Researcher: The target is a HIT domain-containing protein from Betaproteobacteria: MTCPICTADNEDILLQTPNLRVIAVHNEAAAPAFCRVIWNDHIAEMTDLSAAERAEIMEMVYKVETAMRQVFRPAKINLASLGNVVPHLHWHVIARFENDANFPAPIWAAPAREHGMTLPDNWTEQVKALLA

The starting minibinder is: SLIERIVEKFYERAKEVIEEVIEEDAGDLPEDMQEFFRELFQEHLEAHHKLFKEKLEKMEENGENLTEEELEELKEEALKTFRAYLLSAYRAFQ

Structure prediction before any mutation:
């Protein structure tokens, strides 16, 4: 069994620290905009971390949410850990728009509409700069 | 009609796309998780089928007389879009 997060080698990394990294998840469907905050070591649950480590990852999640709000001005940010498929601790940080494919349903739901959203070409550079 | 035939071709090929995505991306998952995604992806198929059919019907109502070749190109584009949505859902659901 192979963890795809542990074995990833083509990530669009926006920030790397000793304990965690922020990546952009590129999606050919184009919207909504989507980042992950990934704990570098293969740890399954938030409560496997120390209090300081929990604070560290959650502060990064908040920084990413803040950056994405500034770049996209979305209708909402969705935060989700999940991990049922890939039990390697990571947080999804997702910008949602009223005209995205399935708003207000969860992002994995079937589309309700044909959407025409286009993200700015340089959005990942903008988020990266705000995280620095 | 030609539109109905193309929409049926989309549906049949899209079912194959579901199996391709399961094999390529979810093949290492337990069978019950694979079946969960197969059912989720079937919901996506029904939505994309409806949206594709409506798109073609509106084009016809607007007076576009599409050739069979042009309809086949639209079908291929719709299938590429469908695959991208399946992958997006899979990644987001992880």
């Amino acid at each position: 069994m192979t963890c795809p997060i542990c074995t990833a080698d083509n990530e669009d990394i926006l920030l790397q620290t000793p304990n965690l990294r922020v990546i952009a998840v590129h999606n050919e469907a184009a919207a909504p905009a989507f980042c992950r905050v990934i704990w570098n070591d293969h740890i399954a649950e938030m409560t496997d971390l120390s209090a300081a480590e929990r604070a560290e990852i959650m502060e990064m999640v908040y920084k990413v949410e803040t950056a994405m709000r500034q770049v996209f001005r979305p209708a909402k940010i969705n935060l989700a850990s999940l991990g049922n498929v890939v039990p390697h601790l990571h947080w999804h940080v997702i910008a949602r728009f009223e005209n995205d494919a399935n708003f207000p349903a969860p992002i994995w739901a079937a589309p309700a509409r044909e959407h025409g959203m286009t993200l700015p070409d340089n959005w990942t550079e903008q988020v990266k700069a705000l995280l620095a | 009609s030609l539109i109905e035939r193309i929409v049926e071709k989309f549906y049949e090929r899209a079912k194959e796309v579901i199996e391709e995505v399961i094999e390529e991306d979810a093949g290492d998952l337990p069978e019950d998780m694979q079946e969960f995604f197969r059912e989720l992806f079937q919901e996506h198929l029904e939505a994309h089928h409806k949206l594709f059919k409506e798109k073609l019907e509106k084009m016809e109502e607007n007076g576009e007389n599409l050739t069979e070749e042009e309809l086949e190109e639209l079908k291929e584009e719709a299938l590429k879009t469908f695959r991208a949505y399946l992958l997006s859902a899979y990644r987001a659901f992880q």

Modeller: Every structure and outcome here is a computed prediction, not a laboratory measurement.

Researcher: Does changing the binder by His48Phe and Leu51Asn leave binding unchanged?

Modeller: No, predicted binding goes down. Phe48 keeps histidine's contact with target Pro111, but Asn51 only grazes target Pro111 and Arg113, which leucine rests against. Losing that nonpolar contact may be the cost, though neither change is isolated.

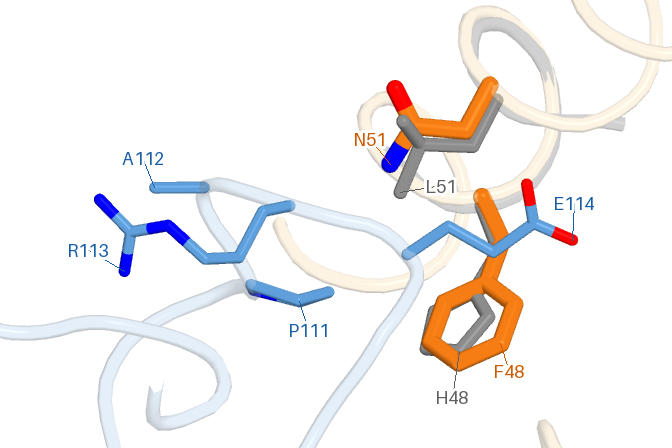
Leu51Asn and His48Phe beside target Pro111, Ala112, Arg113 and Glu114, with old side chains gray, new ones orange and target residues blue. Dashes in these pictures mark polar contacts in a single prediction; only those that persist from model to model count as bonds in the text.

Researcher: Is the Glu72Asn variant worth pursuing?

Modeller: Not for binding, which is predicted to stay about the same. Neither side chain at this helix 3 position makes steady contact with the target.

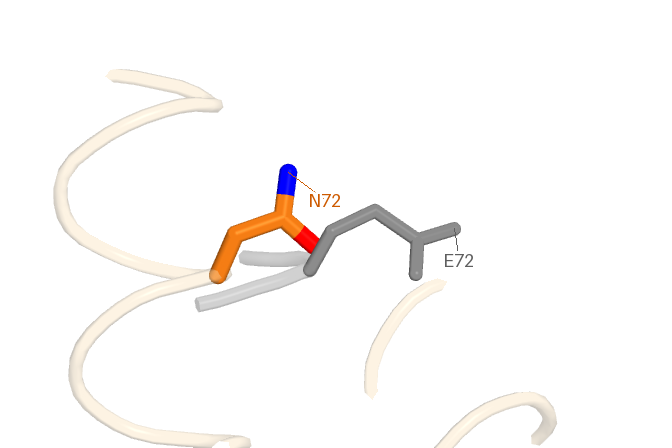
Glu72Asn, with no target residue close enough to draw.

Researcher: If the current lead acquires His44Asn and Gln94Ile, which way does binding move?

Modeller: Downward, by prediction. In helix 2, His44 hydrogen-bonds to the backbone of target Trp108 and Ala109, a loop that the shorter asparagine only brushes. At the binder's tip, Ile94 still touches target Val85 and Val86 but loses glutamine's hydrogen bonds to target Arg36 and Gly83. Either loss could matter.

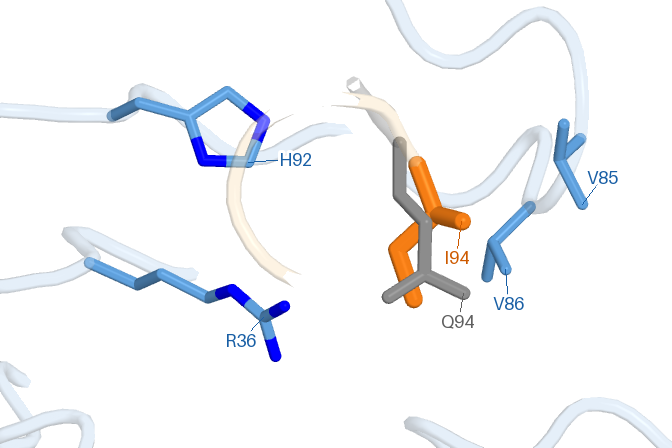
Gln94Ile beside target Arg36, Val85, Val86 and His92.

Researcher: Does Arg91Met leave binding unchanged?

Modeller: Yes, roughly, as modelled. This helix 3 residue trades a hydrogen bond to the backbone of target His26 for nonpolar contact with target Val25, while its own backbone stays bonded to target Arg36. The exchange may even out.

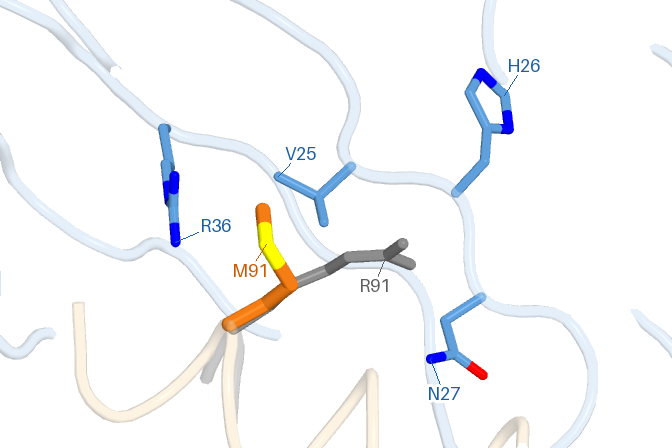
Arg91Met beside target Val25, His26, Asn27 and Arg36.

Researcher: Is Leu40Val with Gln94Tyr worth pursuing?

Modeller: Not for binding; the prediction hardly moves. Both side chains at 40 merely skim target Trp108. Tyr94 gains contact with target Pro4 and a backbone hydrogen bond with target Val86, perhaps offsetting the lost hydrogen bond to target Arg36.

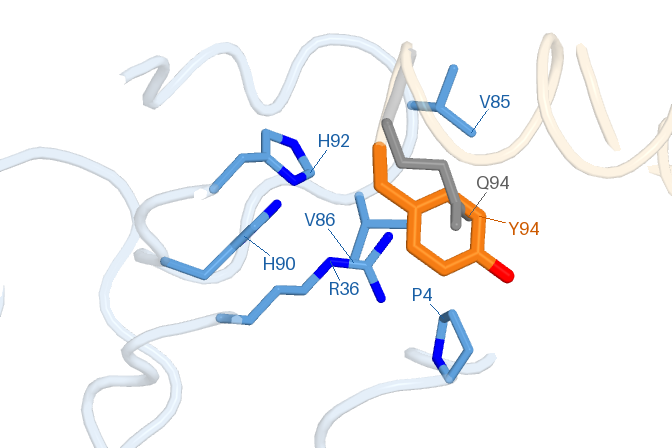
Gln94Tyr beside target Pro4, Arg36, Val85, Val86, His90 and His92.

Researcher: Suppose the current lead takes Leu29Val and His44Leu. Where does binding go?

Modeller: Sharply downward, in the prediction. Originally, Leu29, in a binder loop, leans on target Val85, and His44 makes side-chain hydrogen bonds that leucine cannot. The variant has no reliable placement on the target, so its contacts cannot show which change is responsible.

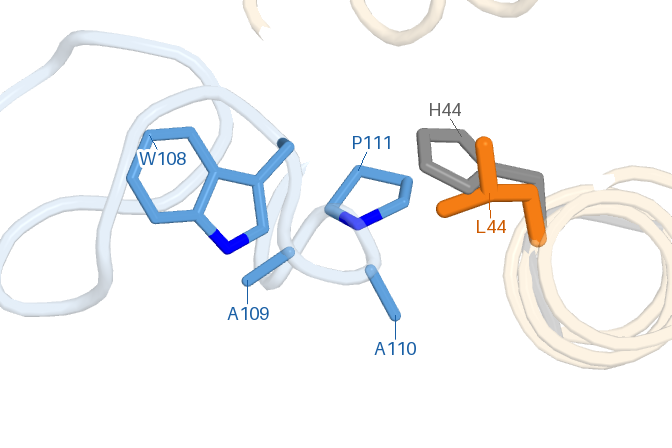
His44Leu beside target Trp108, Ala109, Ala110 and Pro111.

Researcher: Do Tyr11Arg and His44Arg leave binding unchanged?

Modeller: No, predicted binding falls steeply, again without a dependable bound arrangement. Tyr11, in helix 1, has no steady target contact, so I suspect the long, charged arginine fits poorly at 44. An effect of Arg11 on the binder's fold is also possible.

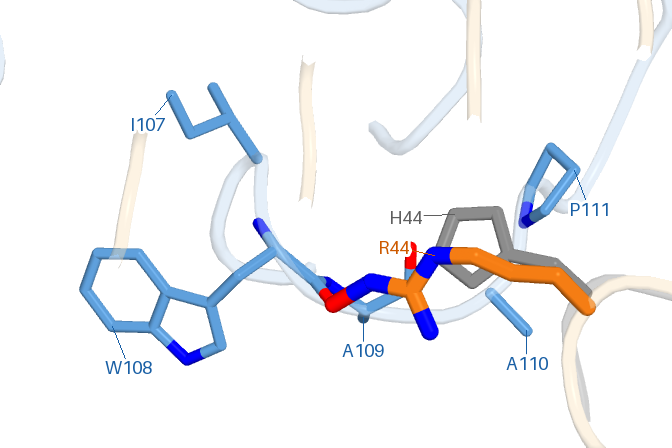
His44Arg beside target Ile107, Trp108, Ala109, Ala110 and Pro111.

Researcher: Is His44Val with His48Leu worth pursuing?

Modeller: No, it is expected to bind worse. Both new side chains touch target Pro111, but Leu51 loses its contact there, and valine cannot supply His44's hydrogen bonds. Nonpolar contact alone seems a poor substitute.

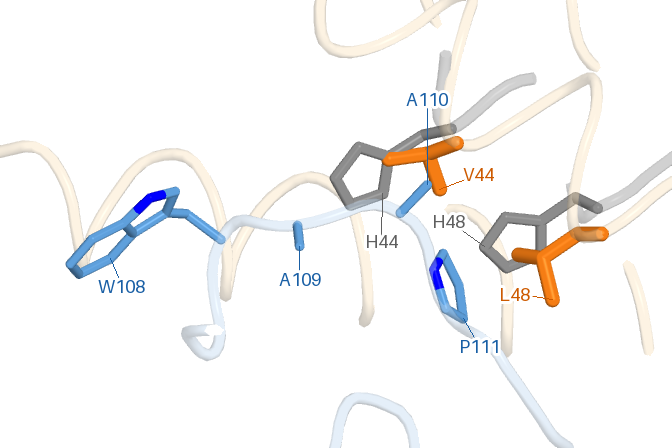
His44Val and His48Leu beside target Trp108, Ala109, Ala110 and Pro111.

Researcher: Which direction would binding take with Leu40Ile and His44Asn?

Modeller: Downward, as computed. Position 40 still only grazes target Trp108, while Asn44 touches target Ala110 without histidine's hydrogen bonds. Both asparagine variants suggest that polarity at 44 is insufficient without suitable reach and geometry.

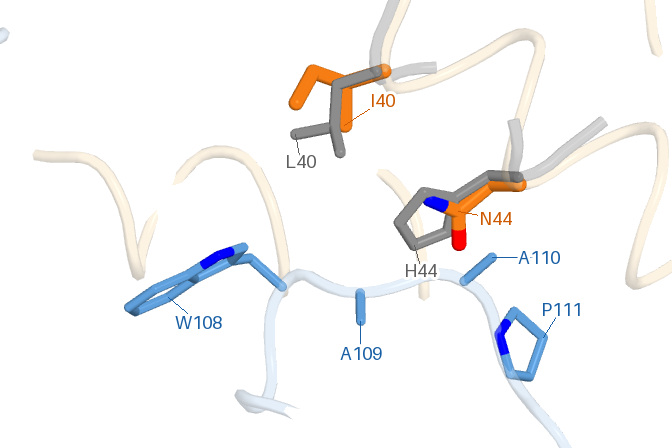
His44Asn and Leu40Ile beside target Trp108, Ala109, Ala110 and Pro111.

Researcher: Do Arg91His and Gln94Trp leave binding unchanged?

Modeller: No, predicted binding goes up, and this variant replaces the starting design as the current lead. Trp94 gives up the hydrogen bond to target Arg36 but lies against target Pro4, Ile5, Arg36 and Val86, adding a backbone hydrogen bond with Val86. Its broad ring plausibly suits this largely nonpolar patch. His91 loses arginine's bond to target His26 and keeps the backbone bond to target Arg36. The two contributions cannot be separated here.

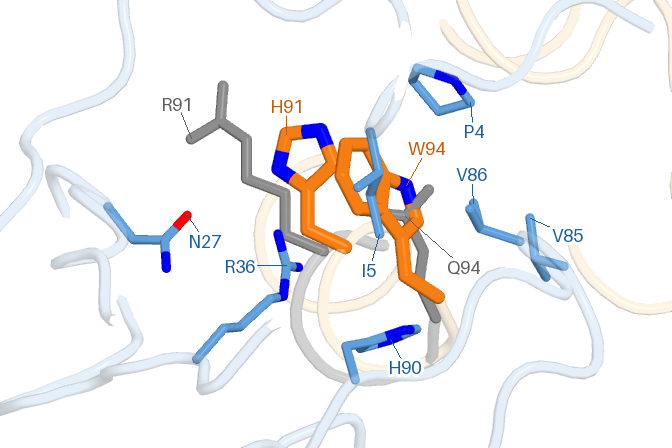
Gln94Trp and Arg91His beside target Pro4, Ile5, Asn27, Arg36, Val85, Val86 and His90.

Researcher: Is Ile18Lys with His44Ile worth pursuing?

Modeller: No, modelled binding is worse. Position 18, in helix 1, has no steady target contact either way. Ile44 touches only target Ala110, losing the hydrogen bonds to that loop. New hydrogen bonds from Tyr85 to target Asn102 and Ala109 apparently do not compensate.

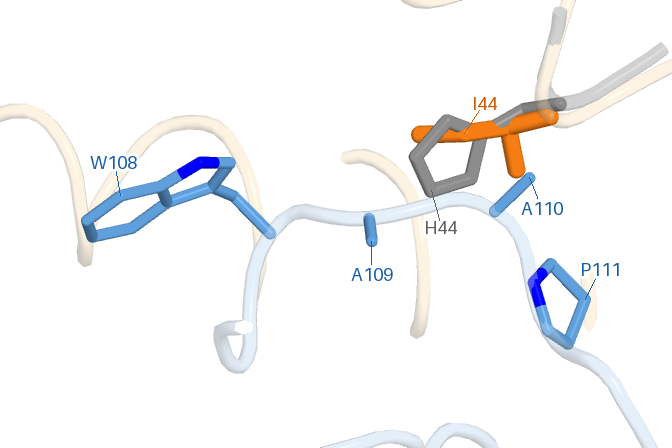
His44Ile beside target Trp108, Ala109, Ala110 and Pro111.

Researcher: If the current lead acquires Asp28Glu and Ser88Thr, which way does binding move?

Modeller: Upward, by prediction, and both are carried forward. The binder's longer Glu28 keeps contact with target Met1 and reaches the backbone of target Thr2 with a hydrogen bond. In helix 3, Thr88 has an extra methyl group and touches target Ala31 and Ile107 as well as Asn27. Either change could account for the gain.

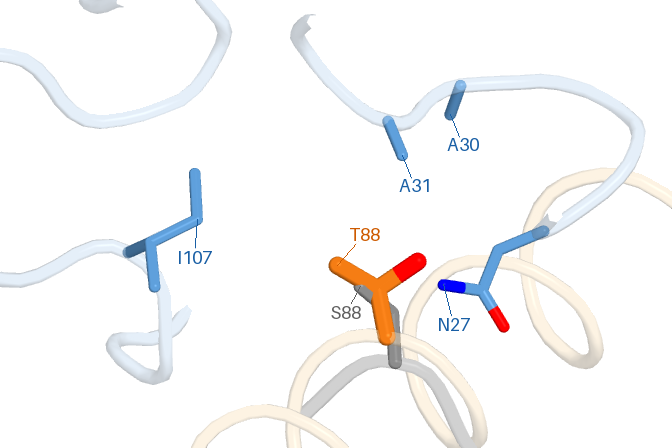
Ser88Thr beside target Asn27, Ala30, Ala31 and Ile107.

Researcher: Does Thr88Tyr leave binding unchanged?

Modeller: Yes, predicted binding is about level, so threonine stays. Tyrosine adds contact with target Pro32 and Phe34 and a hydrogen bond to the Pro32 backbone. The contacts do not explain why this brings no benefit.

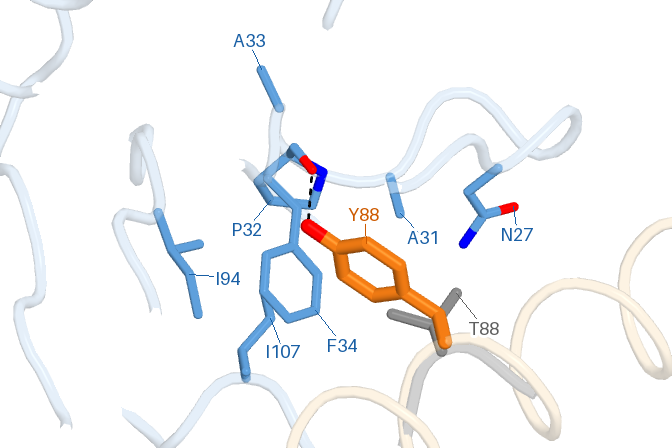
Thr88Tyr beside target Asn27, Ala31, Pro32, Phe34 and Ile107.

Researcher: Is Tyr85Glu with Phe93Pro worth pursuing?

Modeller: No, it is predicted to bind worse. Tyr85 rests on target Ala30 and Ala101, a nonpolar surface that probably suits a ring better than charged glutamate, which makes only glancing contacts. Pro93 still touches target Trp108, but proline may also distort the end of helix 3.

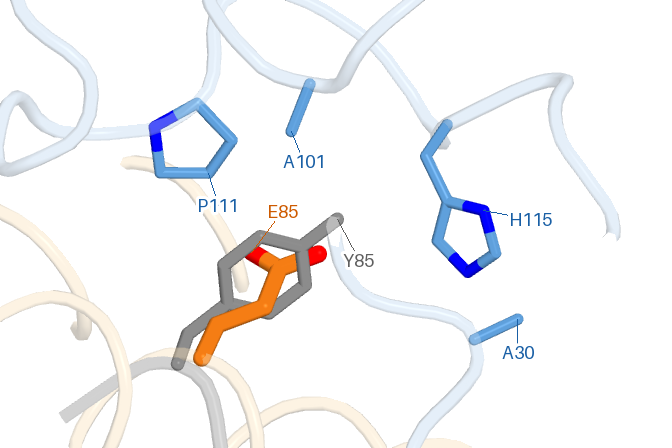
Tyr85Glu beside target Ala30, Ala101, Pro111 and His115.

Researcher: Where would binding go with Glu28Asp and Trp94Gln?

Modeller: Downward, as modelled. Both restore starting residues. Asp28 loses the hydrogen bond to target Thr2, while Gln94 loses contact with target Pro4 and Ile5 and the backbone bond with target Gly83. That fits a benefit from the larger side chains, without showing which matters more.

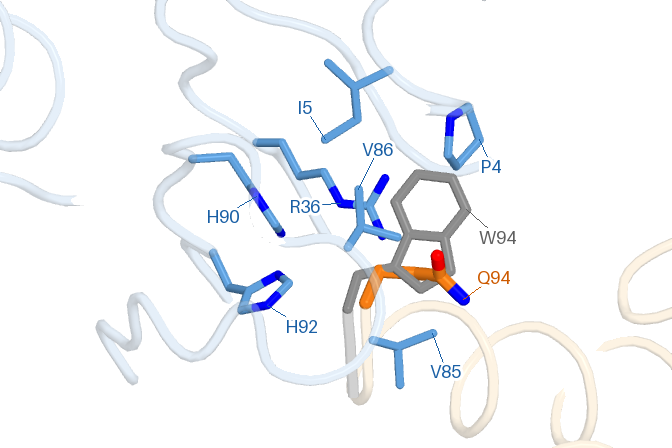
Trp94Gln beside target Pro4, Ile5, Arg36, Val85, Val86, His90 and His92.

Researcher: Does His48Met leave binding unchanged?

Modeller: No, predicted binding rises, and Met48 joins the current lead. It touches target Pro111 less than histidine does, so its own contacts do not explain the gain. Elsewhere, binder Lys55, Thr81 and Ala84 gain contact with target Glu114, Ala30 and Glu28, respectively. Flexible methionine may let the helices settle differently.

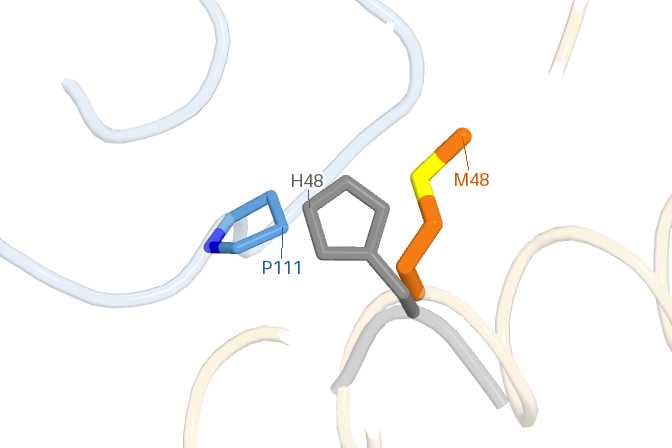
His48Met beside target Pro111.

Researcher: Is His91Arg worth pursuing?

Modeller: No, computed binding is worse. His91 nestles against target Val25, Phe34 and Arg36, with a side-chain hydrogen bond to Arg36. Arginine gains bonds to target His26 and Asn27 but loses that side-chain bond and the packing on Phe34 and Arg36. A compact ring seems to fit better beside the positively charged target arginine.

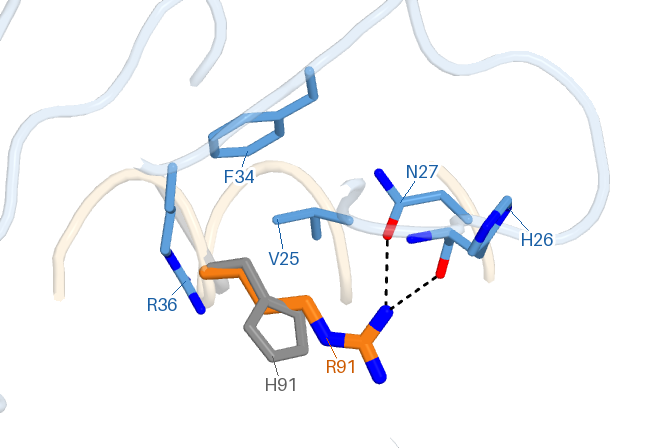
His91Arg beside target Val25, His26, Asn27, Phe34 and Arg36.

Researcher: Which design is best overall?

Modeller: The one carrying Asp28Glu, His48Met, Ser88Thr, Arg91His and Gln94Trp, predicted to bind far better than the start: SLIERIVEKFYERAKEVIEEVIEEDAGELPEDMQEFFRELFQEHLEAMHKLFKEKLEKMEENGENLTEEELEELKEEALKTFRAYLLTAYHAFW

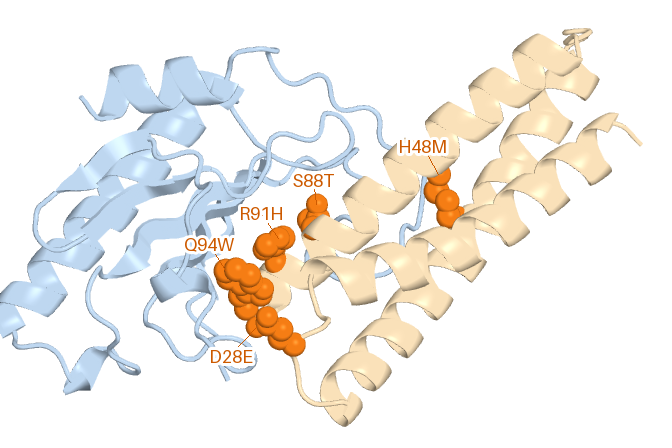
The final complex, with the target pale blue, the binder pale orange and side chains that differ from the start as orange spheres.

Researcher: What does this target want from a binder?

Modeller: In helix 2, the predictions favor histidine at 44, hydrogen-bonded to the backbone of target Trp108, with methionine at 48 and probably leucine at 51 near target Pro111. Further along, they favor histidine at 91 against target Val25, Phe34 and Arg36. Paired changes also support tyrosine at 85 over the target's alanines, threonine at 88 by target Ile107, where tyrosine does about as well, and tryptophan at 94 across target Pro4, Ile5 and Val86. Binder Glu28 is less certain, since its hydrogen bond is absent from the final interface.

Nonpolar side chains fill out the modelled interface, with binder Leu29 and Phe37 on target Val85, and binder Ala89, Ala92 and Phe93 on target Trp108. Binder Lys55 adds a salt bridge to target Glu114.

Above all, the predictions discourage replacing His44: every such variant fares worse, although each carries a second change. They also argue against returning to arginine at 91, and against the pairs His48Phe with Leu51Asn and Tyr85Glu with Phe93Pro.